Mutating a nanobody against a Bacillota HMA domain

A tyrosine on a helix is the landmark of this site, which also takes in neighbouring β-strands. The target is an HMA domain-containing protein from Bacillota, possibly just one domain of it, and the binder is a 119-residue nanobody. All structures and binding outcomes here are computed, not measured.

Target sequence: MADLVATSLKVYGMRDAAAAQRAYDALRQIDGVQQISMNVTLRRINVTHTPRRGITQELVAALRSLGFYAQQKG

Starting nanobody: QVQLQESGGGLVQAGGSLRLSCAASGITLSTADNAWYRQTPGKQRERIAIIESSGTINYVDSVKGRFTISRDDAKNTMYLQMNSLIPEDTAVYYCNLGTTSGDWLTVFWGRGTQVTVSS

Structure prediction before any mutation:
């Protein structure tokens, strides 16, 4: 039994499957990430993760370091 | 809510065996790709065994003949039987599920279980 939190991201620049793969590979390596849902058409990534302090900032930073503009939506 | 609970890890002597379990709730394993990954410090997670939703099973060469992936649909639990363990098998082992629905791809990870093989 674990308390998990969802972070929803709009990811500008994630235009195709190759970009989505790069985003996925970066996010899945972040400690505490347990679920990643992606929709390239909507440029959305939803991440379910532990409530570890700073993890949301890590998610956004990882995407921005790849050249995407990532905006938390919920 | 999908939850994955790994168990069965621990310390074992070289030549020994362990059986890992991944109990799933909130998702039916037979509808998804089911996989085991492992990770050593400083390296990326490596997929070592998979049961595809089609039923097709594949292993990486380093574990073929020693590891067996299986699934018990009645218990909604995936297993990894690990035999003839060697120190190089020391890693954190993760269960992994992959599904698609429409244009959404969803990947689920367990929290991992440590396996340590002493020489």
């Amino acid at each position: 039994m674990a308390d998990l939190v969802a972070t929803s991201l709009k990811v500008y620049g994630m235009r195709d499957a190759a970009a989505a793969q790069r985003a996925y590979d970066a996010l899945r390596q972040i400690d505490g990430v347990q679920q990643i849902s992606m929709n390239v058409t909507l440029r959305r990534i939803n991440v379910t993760h532990t409530p570890r302090r700073g993890i949301t900032q890590e998610l956004v930073a990882a995407l921005r370091s790849l050249g995407f503009y990532a905006q938390q939506k919920g | 809510q999908v939850q994955l609970q790994e168990s069965g890890g621990g310390l074992v002597q070289a030549g020994g065996s362990l059986r890992l379990s991944c109990a799933a709730s909130g998702i039916t394993l037979s509808t998804a790709d089911n996989a085991w990954y492992r990770q050593t410090p400083g390296k990326q997670r490596e997929r070592i065994a998979i049961i595809e939703s089609s039923g097709t099973i594949n292993y990486v060469d380093s574990v073929k003949g020693r590891f067996t992936i299986s699934r018990d649909d009645a218990k909604n639990t995936m297993y990894l039987q690990m035999n003839s363990l060697i120190p190089e098998d020391t890693a954190v082992y993760y269960c992994n599920l992959g599904t698609t629905s429409g244009d959404w791809l969803t990947v689920f990870w367990g929290r991992g279980t440590q396996v340590t093989v002493s020489s």

Numbering runs sequentially along each chain and follows no antibody scheme. At the start, binder residues 104 to 108 of CDR3 and framework Trp109 lie along the target strand from Gln34 to Asn39. Binder Leu105, Val107 and Trp109 form backbone hydrogen bonds with target Met38, Ile36 and Gln34 respectively, as paired β-strands do. Trp109 also hydrogen-bonds to the landmark, target Tyr24. Each mutant is compared with the parent sequence, the best design so far, and all mutations are in the binder's CDR3.

1. The mutation p.Thr106Leu replaces a residue that rests against target Gln35 and Ser37 and hydrogen-bonds to the latter. Predicted binding worsens, and the parent sequence stays. The mutant cannot be placed reliably on the target. Leucine lacks both the hydroxyl and the strand-favoring β-branch of threonine, and either loss could matter.

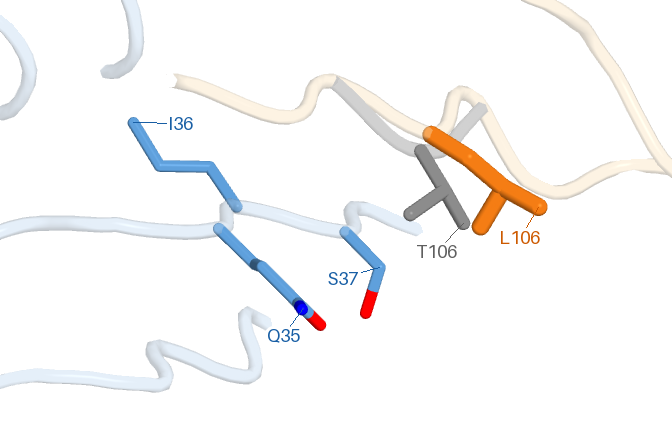
The p.Thr106Leu site beside target Gln35, Ile36 and Ser37, with the old side chain gray, the new one orange and target residues blue. In every panel, a dashed line is a polar contact in that particular model; the text counts only contacts that most of the models share.

2. Binder Asp103 only grazes target Met38, Asn39 and Thr41. After p.Asp103Tyr, the predicted affinity is lower, so the mutation is dropped. No dependable complex emerges, and the faint original contacts do little to explain why.

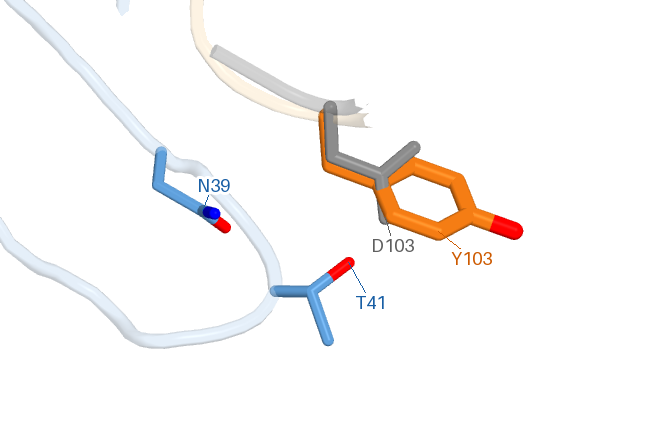
The p.Asp103Tyr mutation near target Asn39 and Thr41.

3. Next, p.Trp104Tyr exchanges the indole that lies across target Ser37, Met38, Asn39, Arg44 and Asn46 for a phenol. In this binder, the mutation sharply reduces predicted binding and is discarded. The mutant's position on the target is uncertain. Aromatic character alone seems insufficient, probably because a single ring cannot cover the patch that tryptophan spans.

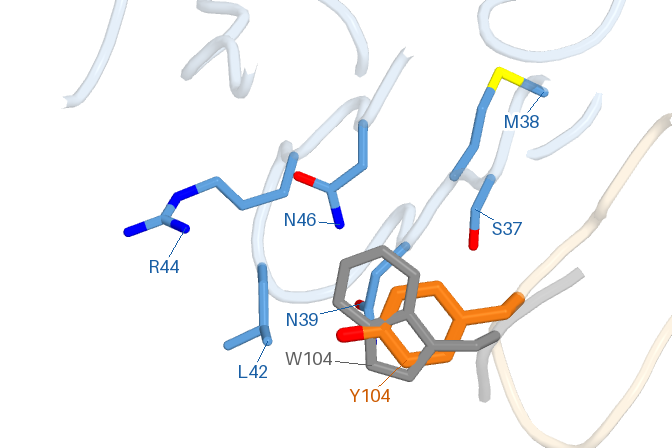
The p.Trp104Tyr mutation with target Ser37, Met38, Asn39, Leu42, Arg44 and Asn46.

4. Binder Val107 touches target Tyr24 while its backbone pairs with Ile36. The binder bearing p.Val107Leu is predicted to engage the target less tightly than the parent sequence, which stands. The model settles on no trustworthy arrangement. Leucine may fit poorly against Tyr24 or hold the strand less well than valine.

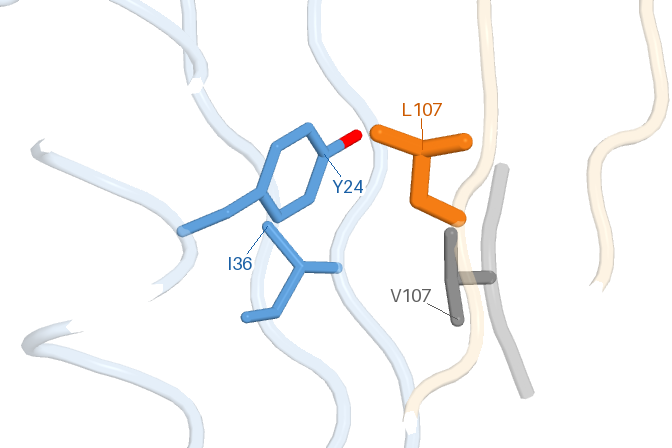
The p.Val107Leu mutation beside target Tyr24 and Ile36.

5. This mutant combines p.Leu105Tyr, at the backbone link to target Met38, with p.Thr106Ala, at the contact with Gln35 and Ser37. Its computed binding is far weaker than that of the parent sequence, and neither mutation is kept. The complex is poorly defined. Alanine gives up most of the threonine side chain, a plausible cost, but the two effects cannot be separated.

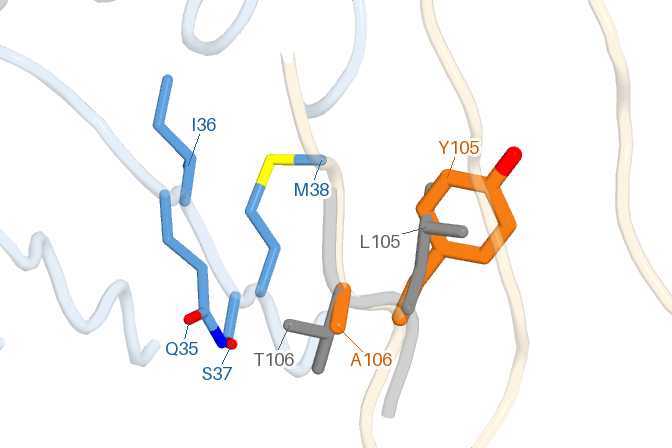
The p.Leu105Tyr and p.Thr106Ala mutations along target Gln35 to Met38.

6. With p.Thr106Ile, the hydroxyl that bonds to target Ser37 is removed from the residue lying against Gln35 and Ser37. Judged against the parent sequence, the predicted hold is neither appreciably firmer nor looser, and threonine stays. Isoleucine touches both residues without the hydrogen bond, and binder Leu105 gains side-chain contact with Met38. Since leucine fares worse here, β-branching may matter more than the hydroxyl.

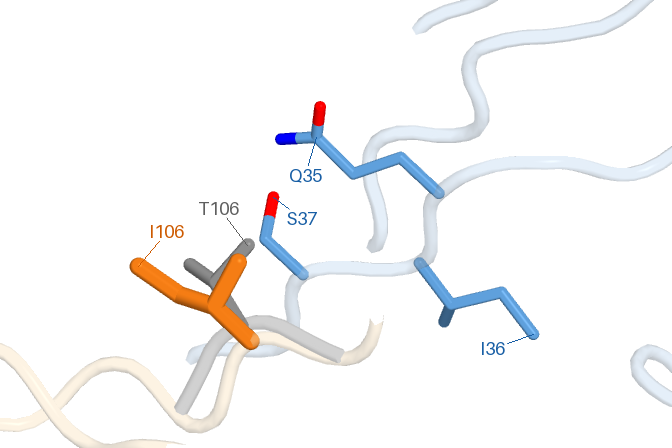
The p.Thr106Ile mutation facing target Gln35, Ile36 and Ser37.

7. Here p.Asp103Tyr, at the light contact with target Met38, Asn39 and Thr41, joins p.Val107His, at the contact with Tyr24 and Ile36. Predicted binding holds about level, and the parent sequence is unchanged. Tyr103 merely brushes Met38 and Asn39, while His107 keeps the Tyr24 contact and the backbone bond to Ile36. Because p.Asp103Tyr alone is unfavorable, histidine may be compensating, perhaps by setting a flat ring against Tyr24.

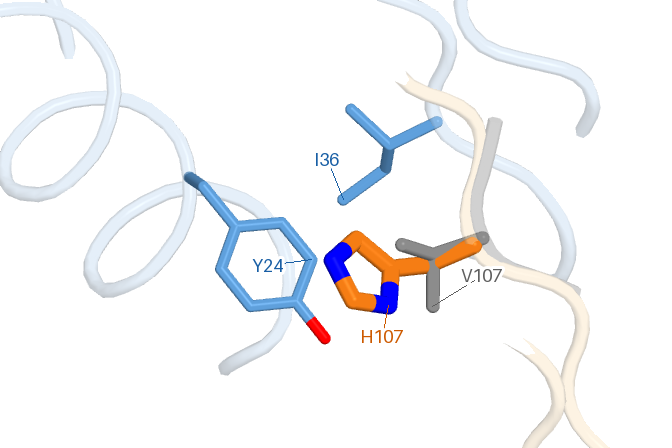
The p.Val107His mutation beside target Tyr24 and Ile36.

8. Binder Phe108 leans on target Gln35. After p.Phe108Ile, the predicted affinity is much higher, and this mutant becomes the parent sequence. Ile108 also lies against Gln35, while binder Thr106 loses its packing against Ser37 but keeps the hydrogen bond. The contacts do not explain so large a gain. One possibility is that a compact, β-branched side chain steadies the paired strand.

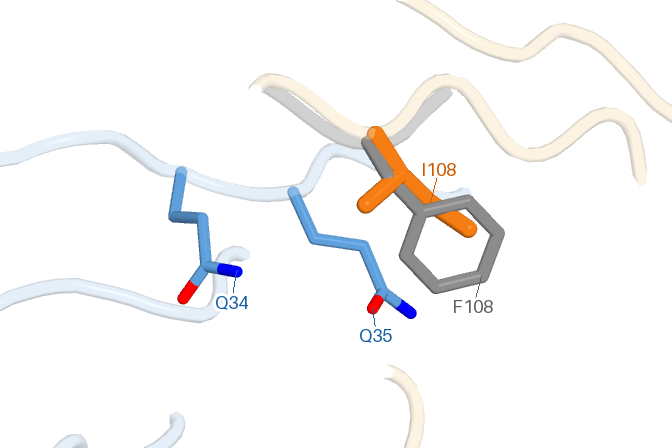
The p.Phe108Ile mutation next to target Gln34 and Gln35.

9. The mutation p.Trp104Ser removes the ring that covers target Ser37 to Asn39, Arg44 and Asn46, and p.Thr106Gln alters the residue touching Gln35 and bonding to Ser37. Together they greatly reduce predicted binding, and both are dropped. No credible binding mode is found. Losing the indole is a likely cause, given the first mutant at 104, though the unbranched glutamine may contribute.

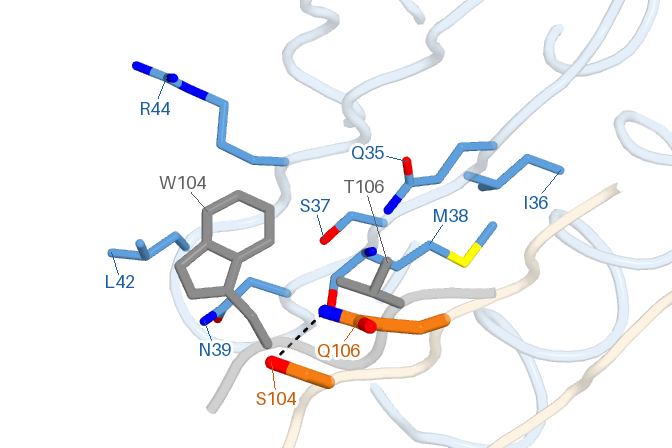
The p.Trp104Ser and p.Thr106Gln mutations with target Gln35 to Asn39, Leu42 and Arg44.

10. Binder Ile108 sits against target Gln35. The binder bearing p.Ile108His is predicted to engage the target far less tightly than the parent sequence, so isoleucine remains. Its placement is unreliable. Histidine is more polar than either isoleucine or phenylalanine and has no β-branch, which suggests that this position prefers a nonpolar, strand-forming residue despite its polar neighbour.

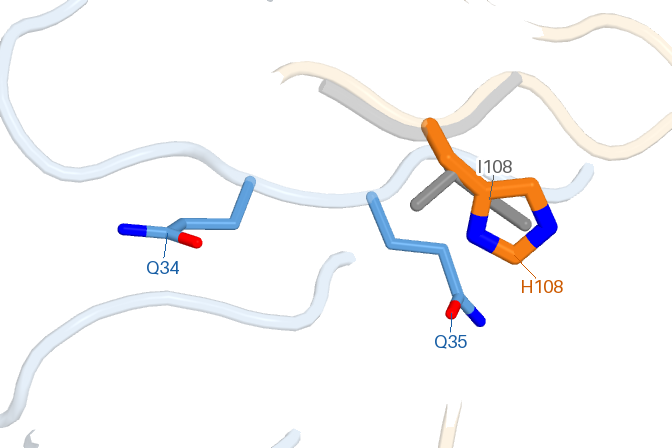
The p.Ile108His mutation next to target Gln34 and Gln35.

11. The p.Asp103Leu mutant puts a hydrophobic side chain where aspartate skims target Met38, Asn39 and Thr41. Its modelled binding is weaker than that of the parent sequence, and it is set aside. Leu103 does settle against Thr41, and binder Thr106 regains its packing against Ser37, so added contact need not help. This polar edge of the site may suit a side chain that can hydrogen-bond.

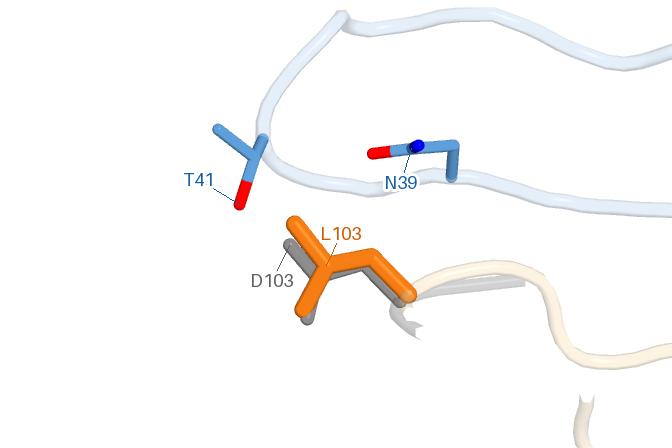
The p.Asp103Leu mutation near target Asn39 and Thr41.

12. In this mutant, p.Asp103Glu lengthens the acid that hardly reaches target Met38, Asn39 and Thr41, and p.Leu105Arg changes the residue whose backbone pairs with Met38. Judged against the parent sequence, the predicted hold is firmer, and both mutations are carried forward. Glu103 hydrogen-bonds to Thr41, Arg105 keeps the backbone bond, and binder Trp104 now also touches target Leu42. The extra methylene plausibly brings the carboxylate within reach of Thr41, but neither mutation can be credited alone.

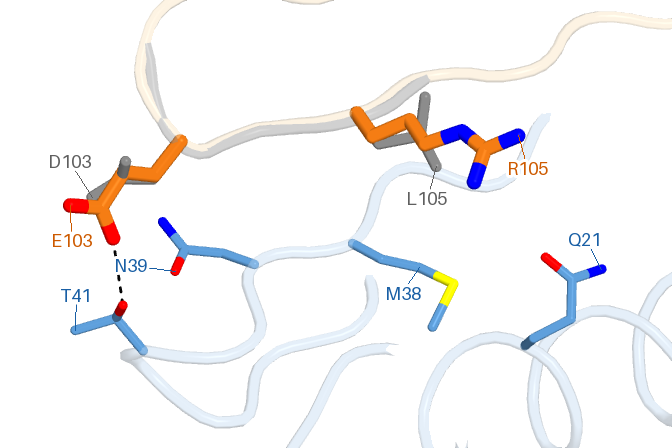
The p.Asp103Glu and p.Leu105Arg mutations with target Gln21, Met38, Asn39 and Thr41.

13. Now p.Glu103Gly removes the side chain bonded to target Thr41, while p.Thr106Tyr replaces the threonine that again touches both Gln35 and Ser37 and bonds to Ser37. Predicted binding worsens, and the parent sequence is retained. Gly103 makes a backbone hydrogen bond to Asn39, Tyr106 only rests on Ser37, and binder Arg105 gains packing against Met38. These contacts apparently fail to offset the lost Thr41 and Ser37 bonds, Gln35 contact and β-branch, whose individual costs are unknown.

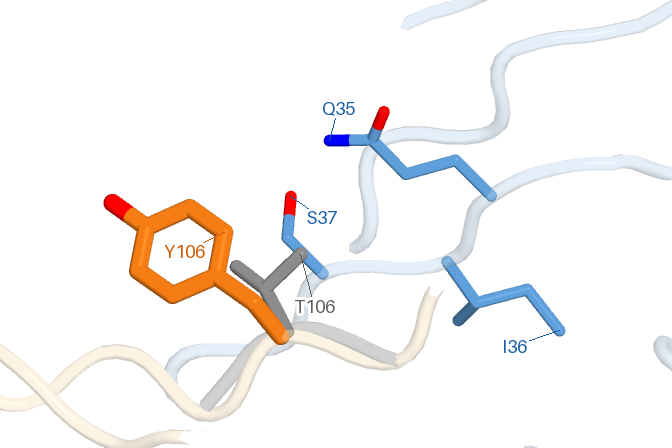
The p.Thr106Tyr mutation facing target Gln35, Ile36 and Ser37.

14. The mutation p.Glu103Asp shortens the partner of target Thr41, and p.Arg105Tyr puts a ring on the residue paired with Met38. After both, the predicted affinity is lower, and neither is adopted. Asp103 only brushes Met38 to Thr41, while Tyr105 preserves the backbone bond. Binder Trp104 loses target Leu42, and binder Trp109 loses its hydrogen bond to Tyr24. This fits the idea that glutamate's reach matters, although the change at 105 could equally be responsible.

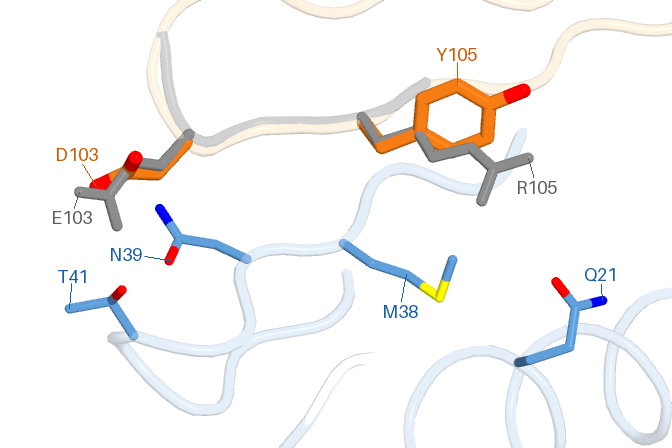
The p.Glu103Asp and p.Arg105Tyr mutations with target Gln21, Met38, Asn39 and Thr41.

15. This mutant pairs p.Glu103Leu, at the hydrogen bond to target Thr41, with p.Trp104Tyr, at the broad contact with Ser37 to Asn39, Leu42, Arg44 and Asn46. The pair sharply reduces predicted binding, and the parent sequence stays. The model gives no convincing complex. Leucine at 103 and tyrosine at 104 are each unfavorable alone in earlier backgrounds, so both probably contribute.

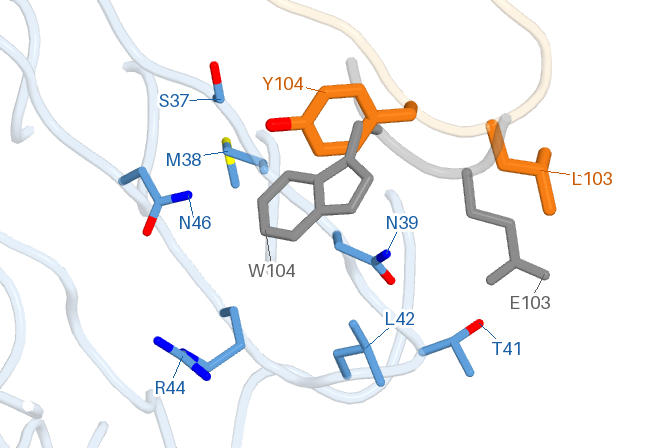
The p.Glu103Leu and p.Trp104Tyr mutant laid onto the earlier design's pose, with target Ser37 to Asn39, Thr41, Leu42, Arg44 and Asn46.

16. Binder Val107 still touches target Tyr24 and pairs with Ile36. The binder bearing p.Val107Tyr is predicted to engage the target more tightly, and it becomes the parent sequence. Tyr107 keeps both interactions and extends to Met38. In the binder framework, Gln44 gains contact with target Gln29, and Trp109 meets target Arg28 while losing its hydrogen bond to Tyr24. A flat ring probably fits between helix and strand better than an aliphatic group, consistent with histidine being tolerated in its double mutant and leucine faring poorly.

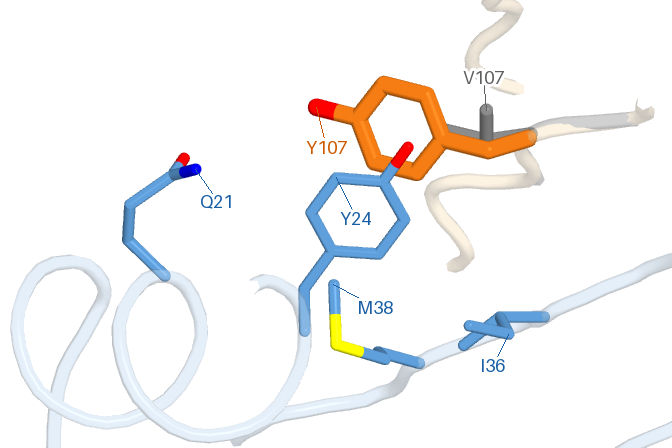
The p.Val107Tyr mutation with target Gln21, Tyr24, Ile36 and Met38.

17. The mutation p.Trp104Tyr shrinks the ring over target Ser37 to Asn39, Arg44 and Asn46, and p.Thr106Ala trims the residue that touches Gln35 and bonds to Ser37. This mutant's computed binding is far weaker than that of the parent sequence, and it is not kept. Its position on the target is unresolved. The other gains evidently do not protect against this pair; tyrosine at 104 could account for the drop, while alanine's share is unknown.

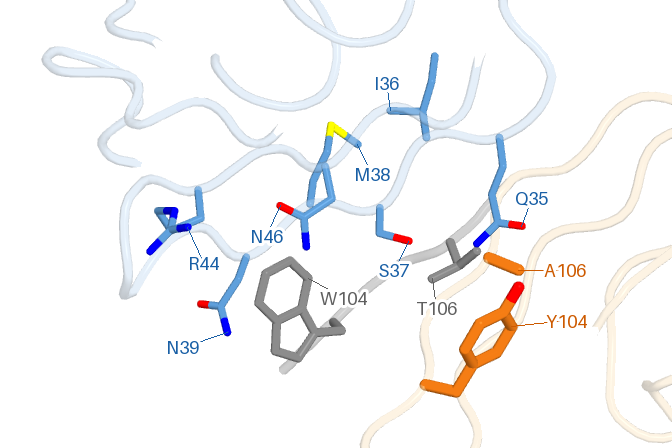
The p.Trp104Tyr and p.Thr106Ala mutant laid onto the earlier design's pose, with target Gln35 to Asn39, Arg44 and Asn46.

The best design overall is mutant 16, which carries p.Asp103Glu, p.Leu105Arg, p.Val107Tyr and p.Phe108Ile. It is predicted to bind far better than the starting nanobody, with a confidently modelled interface.

Final nanobody: QVQLQESGGGLVQAGGSLRLSCAASGITLSTADNAWYRQTPGKQRERIAIIESSGTINYVDSVKGRFTISRDDAKNTMYLQMNSLIPEDTAVYYCNLGTTSGEWRTYIWGRGTQVTVSS

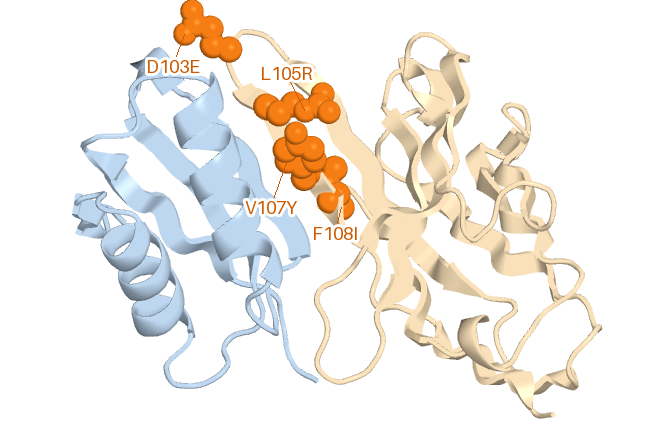
The whole final complex, with the target pale blue, the binder pale orange and side chains that differ from the start as orange spheres.

For this target, the predictions favor a binder strand whose residues 105, 107 and 109 pair through their backbones with target Met38, Ile36 and Gln34. On that strand they favor tryptophan at 104, spread over target Ser37 to Asn39, Arg44 and Asn46. They also favor a β-branched threonine or isoleucine at 106 against Gln35 and Ser37, tyrosine at 107 against Tyr24 and Met38, and isoleucine at 108 against Gln35. Glutamate at 103, reaching Thr41, and arginine at 105 are supported as a pair. The framework completes the modelled interface, though it is never mutated: binder Trp109 lies against target Arg28 and Gln34, and binder Gln44 hydrogen-bonds to target Gln29.

The predictions argue most strongly against a smaller residue at 104 or histidine at 108. They also disfavor leucine at 103, 106 or 107, and tyrosine at 103 as a lone mutation. Alanine, glutamine and tyrosine at 106, tyrosine at 105 and glycine at 103 appear only in unfavorable double mutants, so the case against each is less certain.